The target is a bacterial MaoC family dehydratase.

Target sequence: MLYFEDFTEGQVFELGTLPPLTEEEIIAFARQWDPQPFHVDPVAAKASIYGGLIASGWQTALMTMRLQVENLLNDTDAQGSPGVENIRFRKPVRAGDRLAARYTILVAEPSASRPTLGKVLGRTELVDEAGDVVYQVDGWGLIGRRPPERASQQ

Starting minibinder: SSSSSAEAKAAYRKAQSKYLKLALKLKDKEQRALAIDVGVAIIKKANKDDRPETLRKFVKELEDLIEAMKKAKDGDEEFLRILRERRR

Backbone model:
């Protein structure tokens, strides 16, 4: 179990790789959540500025969040997030792309209003094989501070 | 591993922390987003090359950016230009 005190500003966590998306997965997600033509219709996508089918940015964001939960947050005393900012869909994501996620600690501060919590600002990035960032978000997380010695032993 | 290496790392971490905390207080959304991007770029470079001389160069760069940030007005185009150049 990681607590607030276990995070160091500048620390990088490698969150692993996404399974490559298929066109069928891209279309299925977009039909439900983001049914723009260039996400659901390969013919329309070919005619678009993208030149072919691309995944919804929200699909890549959610898949990245899943990696972060499975490979980091579930090992921490995470208490949720008050919000995110600086969401950027920097580069199209296509079927077959090999993408890796990482998380960089930008700021870690005790919470003034909640003494049992710390606040962590981190950047989550999804990166392709060329090293280009395709998706990024900055998020504040609330993380529990290490419990007092007496409480943990009783 | 030397005291020089430990001193350079401590100085870098202090400068990095100060820079990002000031960047988060910027009111202009574009300035704030670009300032964070620059900070992340420096973190990535320092993680790849943490020799004391390299870290001292980053400390100087961060200190110069801090001074530029303190002088900047909301939407200051010169500061935005500096940030865009330093991002890459």
């Amino acid at each position: 179990m990681l607590y607030f005190e276990d995070f160091t500003e500048g620390q990088v966590f490698e969150l692993g790789t996404l399974p490559p998306l298929t066109e069928e997965e891209i279309i299925a997600f977009a039909r439900q959540w983001d049914p723009q033509p260039f996400h659901v219709d390969p013919v329309a996508a070919k005619a678009s500025i993208y030149g072919g089918l691309i995944a919804s940015g929200w699909q890549t964001a959610l898949m990245t969040m899943r990696l972060q939960v499975e490979n980091l947050l579930n090992d921490t005393d995470a208490q949720g997030s008050p919000g995110v900012e600086n969401i950027r869909f920097r580069k199209p994501v296509r079927a077959g792309d090999r993408l890796a996620a990482r998380y960089t600690i930008l700021v870690a501060e005790p919470s003034a209003s909640r003494p049992t919590l710390g606040k962590v600002l981190g950047r989550t990035e999804l990166v392709d094989e060329a090293g280009d960032v395709v998706y990024q978000v900055d998020g504040w997380g609330l993380i529990g501070r290490r419990p007092p010695e007496r409480a943990s032993q009783q | 591993s030397s005291s020089s290496s430990a001193e350079a790392k401590a100085a870098y971490r202090k400068a990095q922390s100060k820079y990002l905390k000031l960047a988060l207080k910027l009111k202009d959304k574009e300035q704030r987003a670009l300032a964070i991007d620059v900070g992340v770029a420096i973190i990535k470079k320092a993680n790849k090359d943490d020799r004391p001389e390299t870290l001292r160069k980053f400390v100087k760069e961060l200190e110069d950016l801090i001074e530029a940030m303190k002088k900047a007005k909301d939407g200051d185009e010169e500061f935005l230009r500096i940030l865009r150049e330093r991002r890459r």

All structures and effects described here are computed, and each verdict comes from a prediction of the interface rather than from an experiment.

Problem. The first candidate makes K21R in the binder's first helix and K44L in its second. How does it compare with the starting design?

Solution. It comes out ahead in the prediction and becomes the current lead. Binder K21 only rests against target V107, whereas arginine forms salt bridges with target E9 and E109 and a hydrogen bond to the backbone of A108. Binder K44 pairs with target E125 but sits near the positive R102; leucine gives up both the attraction and the repulsion and packs against R102. Either edit could supply the gain, which comes even though binder L24 leaves target W140 and binder R32 leaves target E85.

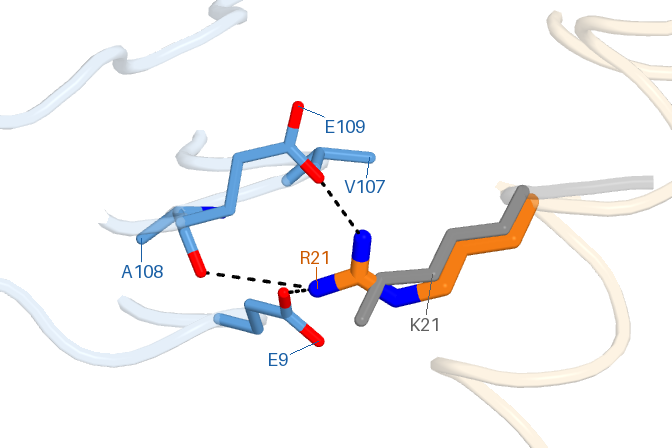
K21R beside target E9, V107, A108 and E109, with the old side chain gray, the new one orange and the target's residues blue. In every panel, a dashed line is a polar contact in that particular model; some don't hold up in repeat predictions, and the text doesn't count them.

Problem. What happens if the first helix takes Q16R and R21K?

Solution. The prediction puts this candidate far behind. Binder Q16 only grazes target E9 and G10, while R21 holds E9, E109 and A108. After the edits there is no reliable bound arrangement to inspect. Lysine may be a poorer hydrogen bonding partner here, but the starting design docks with K21, so that reversal is an incomplete explanation.

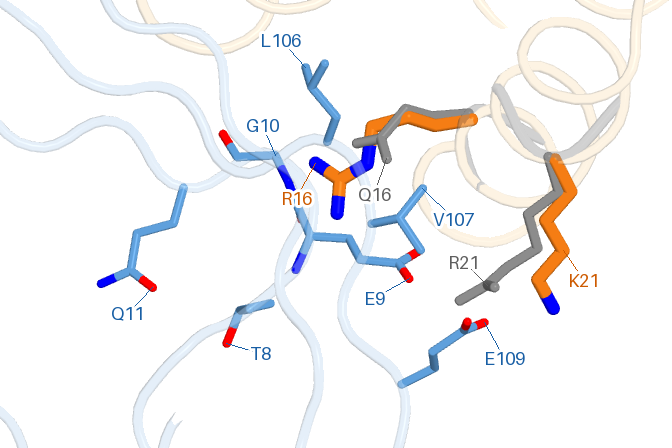
Q16R and R21K laid onto the earlier pose, near target E9, G10, V107 and E109.

Problem. Suppose the same helix receives R21D and L24N. Which way does the prediction move?

Solution. The pair is expected to hurt badly, and the binder's placement becomes uncertain. Aspartate puts a negative charge where arginine meets target E9 and E109, making repulsion a plausible cause. Asparagine also replaces a leucine that lies against target V107 and L121, but its share of the loss is unknown.

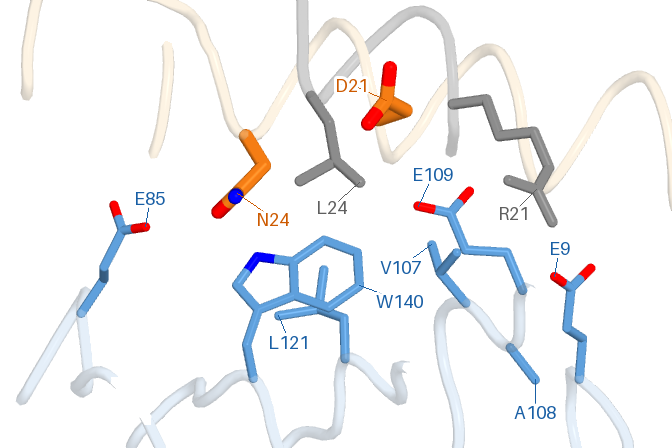
R21D and L24N with target E9, V107, E109 and L121.

Problem. How does the current lead respond to S17G in the first helix and D37Y in the second?

Solution. The result falls far behind in the prediction. Glycine lacks the hydroxyl with which binder S17 bonds to target E9. Tyrosine lacks the charge that pairs binder D37 with target R90 and R123, and merely brushes R123. Binder R21 also loses target E109, and binder V40 loses target R123. New packing between binder N47 and target V12 apparently cannot offset the missing polar contacts.

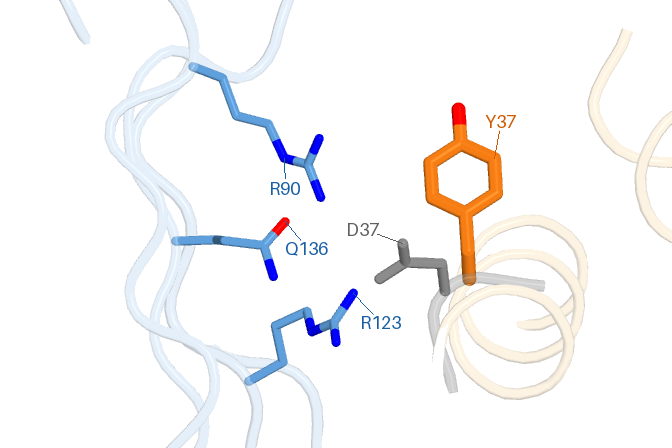
D37Y with target R90, R123 and Q136.

Problem. Consider L20K in the first helix with I43M in the second. What is the effect?

Solution. These edits are expected to do considerable harm, leaving no trustworthy docking. In the current lead, binder L20 lies against target L106, and binder I43 against target G10 and T104. Lysine brings charge to a nonpolar contact, while methionine trades a compact, branched shape for a flexible one. Either could spoil the fit.

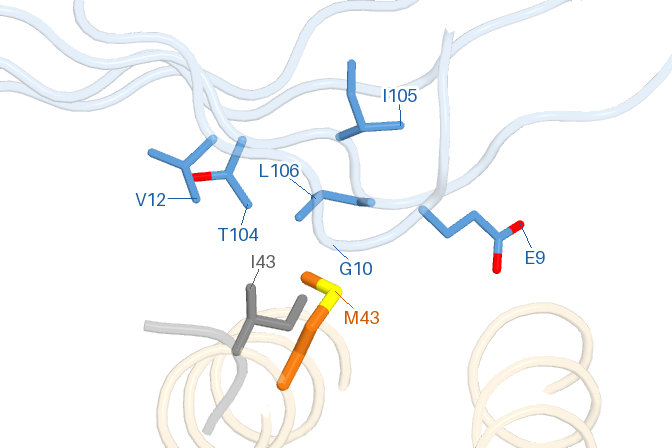
I43M near target G10, T104 and L106.

Problem. What about I43R together with R87E, near the end of the binder's fourth helix?

Solution. This candidate trails by a wide margin, with no dependable predicted placement. Binder R87 is close to the positive target R90, so glutamate looks sensible on charge alone. Arginine at position 43, however, is long and charged where isoleucine fits against target G10 and T104. That mismatch may dominate, and R87E cannot be judged separately.

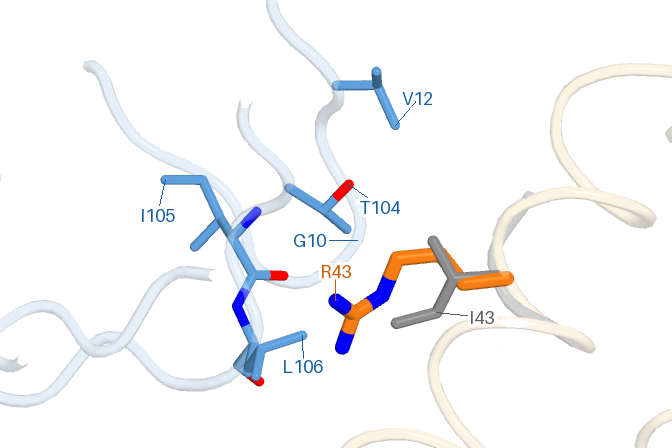
I43R laid onto the earlier pose, near target G10, V12 and T104.

Problem. V40I and I43F both keep the second helix hydrophobic. How do they fare?

Solution. They come out far behind, and the prediction cannot place the binder with confidence. Binder V40 packs against target R123, and binder I43 against target G10 and T104. Both replacements are larger, so crowding is possible. With methionine, arginine and phenylalanine all appearing in losing candidates, position 43 seems to care about shape, though it is never edited alone.

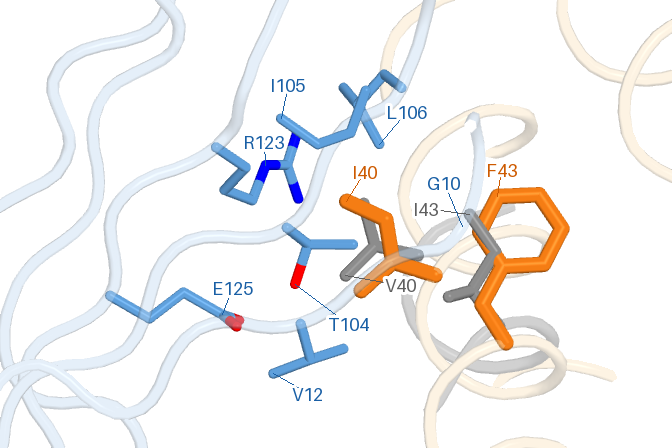
V40I and I43F with target G10, T104, L106 and R123.

Problem. Where does a candidate with L24E in the first helix and D37Q in the second land?

Solution. It lands far behind in the prediction, without a credible bound structure. Glutamate replaces the leucine against target V107 and L121, and glutamine removes the negative charge facing target R90 and R123. Losing those salt bridges is a reasonable suspect, as with D37Y, although the edit at position 24 may contribute.

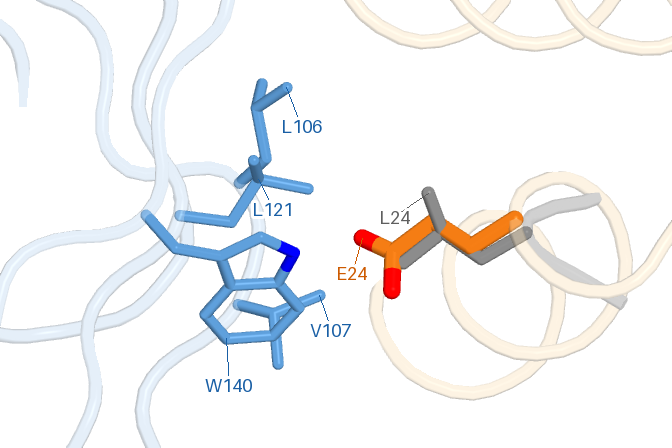
L24E laid onto the earlier pose, among target L106, V107, L121 and W140.

Problem. What follows from L20F and R21Q, neighbors in the first helix?

Solution. The prediction is about level, so the current lead stays. Phenylalanine packs against target L106 as leucine does. Glutamine gives up the arginine's salt bridges and backbone hydrogen bond, making only glancing contact with target V107 and E109, while binder L24 regains target W140. Either R21's bonds are dispensable or the packing compensates for them.

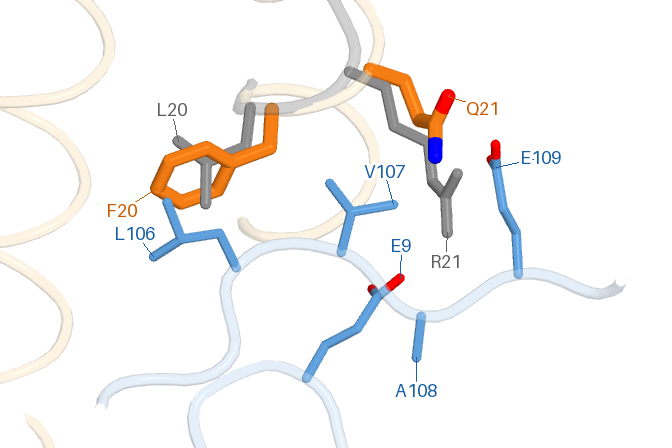
L20F and R21Q with target E9, L106, V107 and E109.

Problem. Now the second helix takes D37E, I43K and L44A. What is the verdict?

Solution. The combination is expected to hurt greatly, and the binder docks differently. Binder position 37 leaves target R90 and R123 for Q11, V12 and F13, bonding to the V12 backbone. Binder position 43 leaves target G10 and T104 for a salt bridge with D75, and binder position 44 moves from target R102 to L15 and N71. These contacts belong to another arrangement, so they are not additions to the original interface.

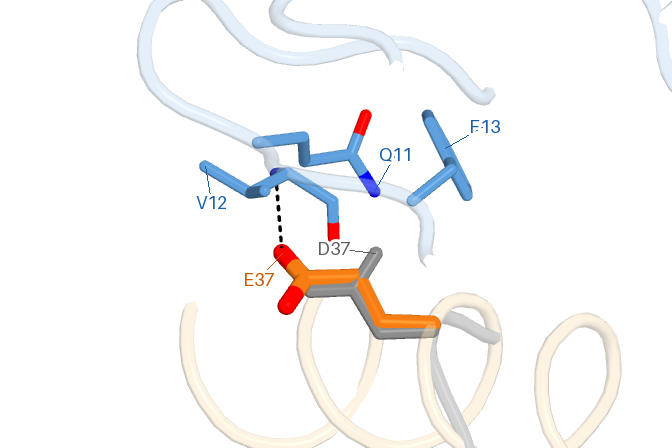
D37E with the old binder laid onto the new pose, beside target Q11, V12 and F13.

Problem. Each of the first two helices gains a leucine, through Q16L and I36L. How does the design fare?

Solution. It comes out ahead in the prediction and becomes the current lead. Binder position 16 goes from skimming target E9 and G10 to skimming only G10, and binder position 36 stays in light contact with target N86, L106, R123 and D138. Elsewhere, binder L24 gains target W140 and binder R21 loses target E109. These contacts do not explain the gain well. Leucine's strong preference for helices might steady the binder.

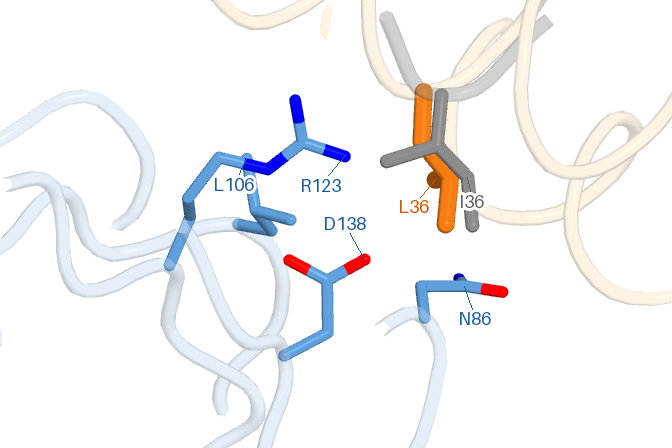
I36L with target N86, L106, R123 and D138.

Problem. What should we expect from R13Q and L24D in the first helix, plus M69A in the third?

Solution. Together they are expected to help, and all carry forward into the current lead. Binder R13 has no persistent partner, but glutamine forms a hydrogen bond to the backbone of target E9. Aspartate at position 24 keeps leucine's packing against target V107 and W140 while losing L121, so this position need not be hydrophobic. Position 69 has no lasting target contact before or after. Binder L36 now packs against target L106, and binder N47 loses a hydrogen bond to the backbone of target G10. The glutamine's bond may matter, but no edit is isolated.

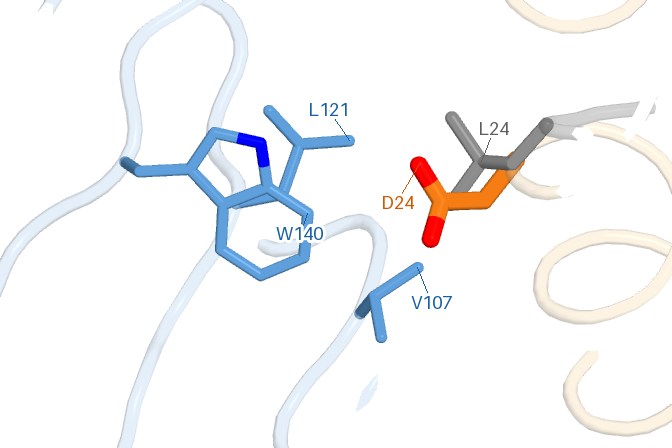
L24D beside target V107, L121 and W140.

Problem. How do L36H and D37W, side by side in the second helix, change things?

Solution. They put the candidate far behind, with no convincing predicted docking. Histidine is more polar than the leucine resting on target L106. Tryptophan is bulky and cannot replace aspartate's salt bridges with target R90 and R123. Both edits plausibly disturb the same patch.

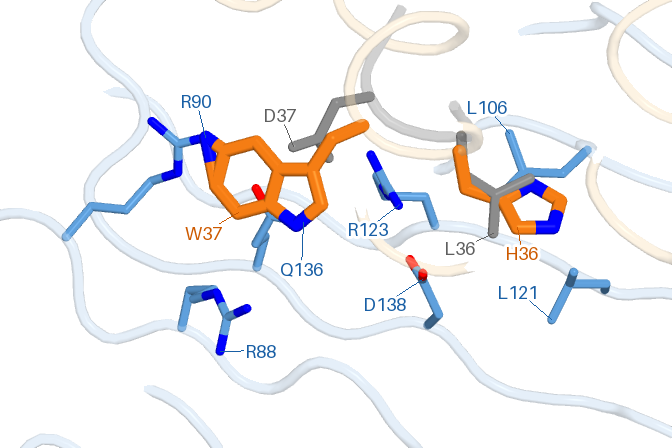
L36H and D37W near target R90, L106 and R123.

Problem. Take S17N in the first helix with A33N and D37E in the second. Is the candidate ahead or behind?

Solution. It is behind in the prediction. Binder N17 touches target E9 without serine's hydrogen bond. Binder N33 packs against and bonds to target N86, which alanine hardly reaches. Binder E37 keeps the salt bridge with target R90 but loses R123, suggesting that length matters here as well as charge. The lost bonds probably outweigh the new one.

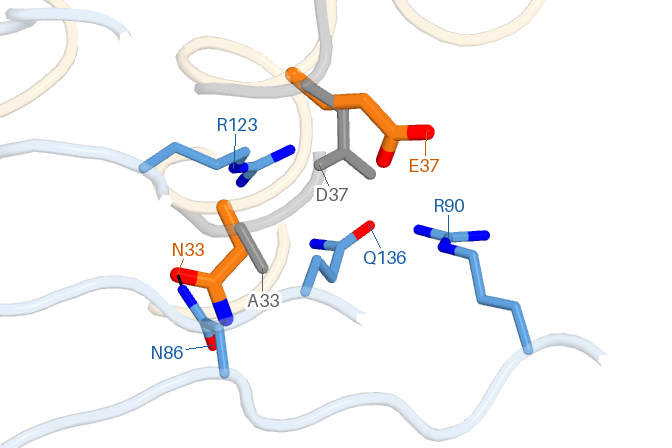
A33N and D37E with target N86, R90 and R123.

Problem. What comes of placing aromatic rings on the second helix, with A33Y and V40W?

Solution. The pair is expected to hurt. Tyrosine turns a faint contact with target N86 into packing. Tryptophan extends valine's contact with target R123 to T104, L106 and E125, and forms a hydrogen bond to E125. Binder Q13 also gains target T8, but binder L36 loses target L106. The rings may displace a better fit, though the contacts alone do not account for the result.

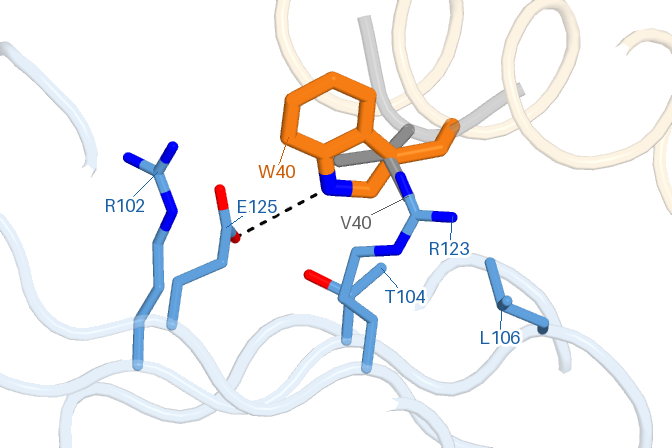
V40W among target T104, L106, R123 and E125.

The best design overall carries R13Q, Q16L, K21R, L24D, I36L, K44L and M69A. It comes out far ahead of the start, with a confidently predicted interface.

Final sequence: SSSSSAEAKAAYQKALSKYLRLADKLKDKEQRALALDVGVAIILKANKDDRPETLRKFVKELEDLIEAAKKAKDGDEEFLRILRERRR

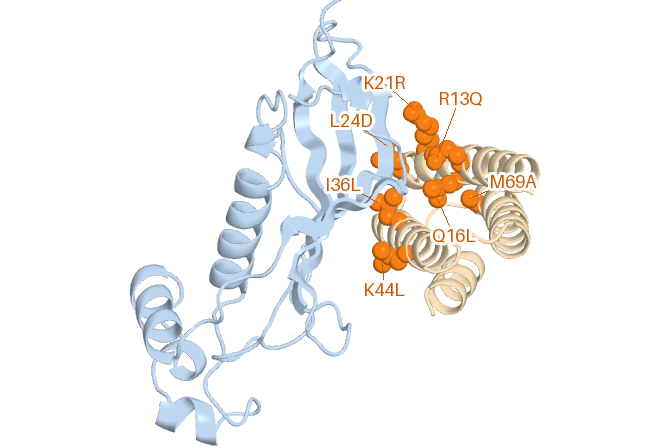
The whole final complex, with the target pale blue, the binder pale orange and the side chains that differ from the start as orange spheres.

For this target, the predictions favor two helices bringing polar anchors and moderately sized nonpolar side chains to its strands and nearby loops. Binder position 37 favors aspartate, facing target R90 and R123; every candidate replacing it falls behind. Target E9 suits hydrogen bond donors and positive charge, supplied by binder Q13, S17 and R21, although glutamine at 21 is tolerated alongside F20.

The favored packing puts binder L20 and L36 against target L106, binder V40 against target R123, binder I43 against target G10 and T104, and binder L44 against target R102. Binder position 24, beside target V107 and W140, accepts leucine or aspartate. Because the edits come in groups, individual preferences remain inferences, but the predictions argue against negative charge at binder position 21, positive charge at 20 or 43, losing the serine at 17, and added bulk at 37, 40 or 43.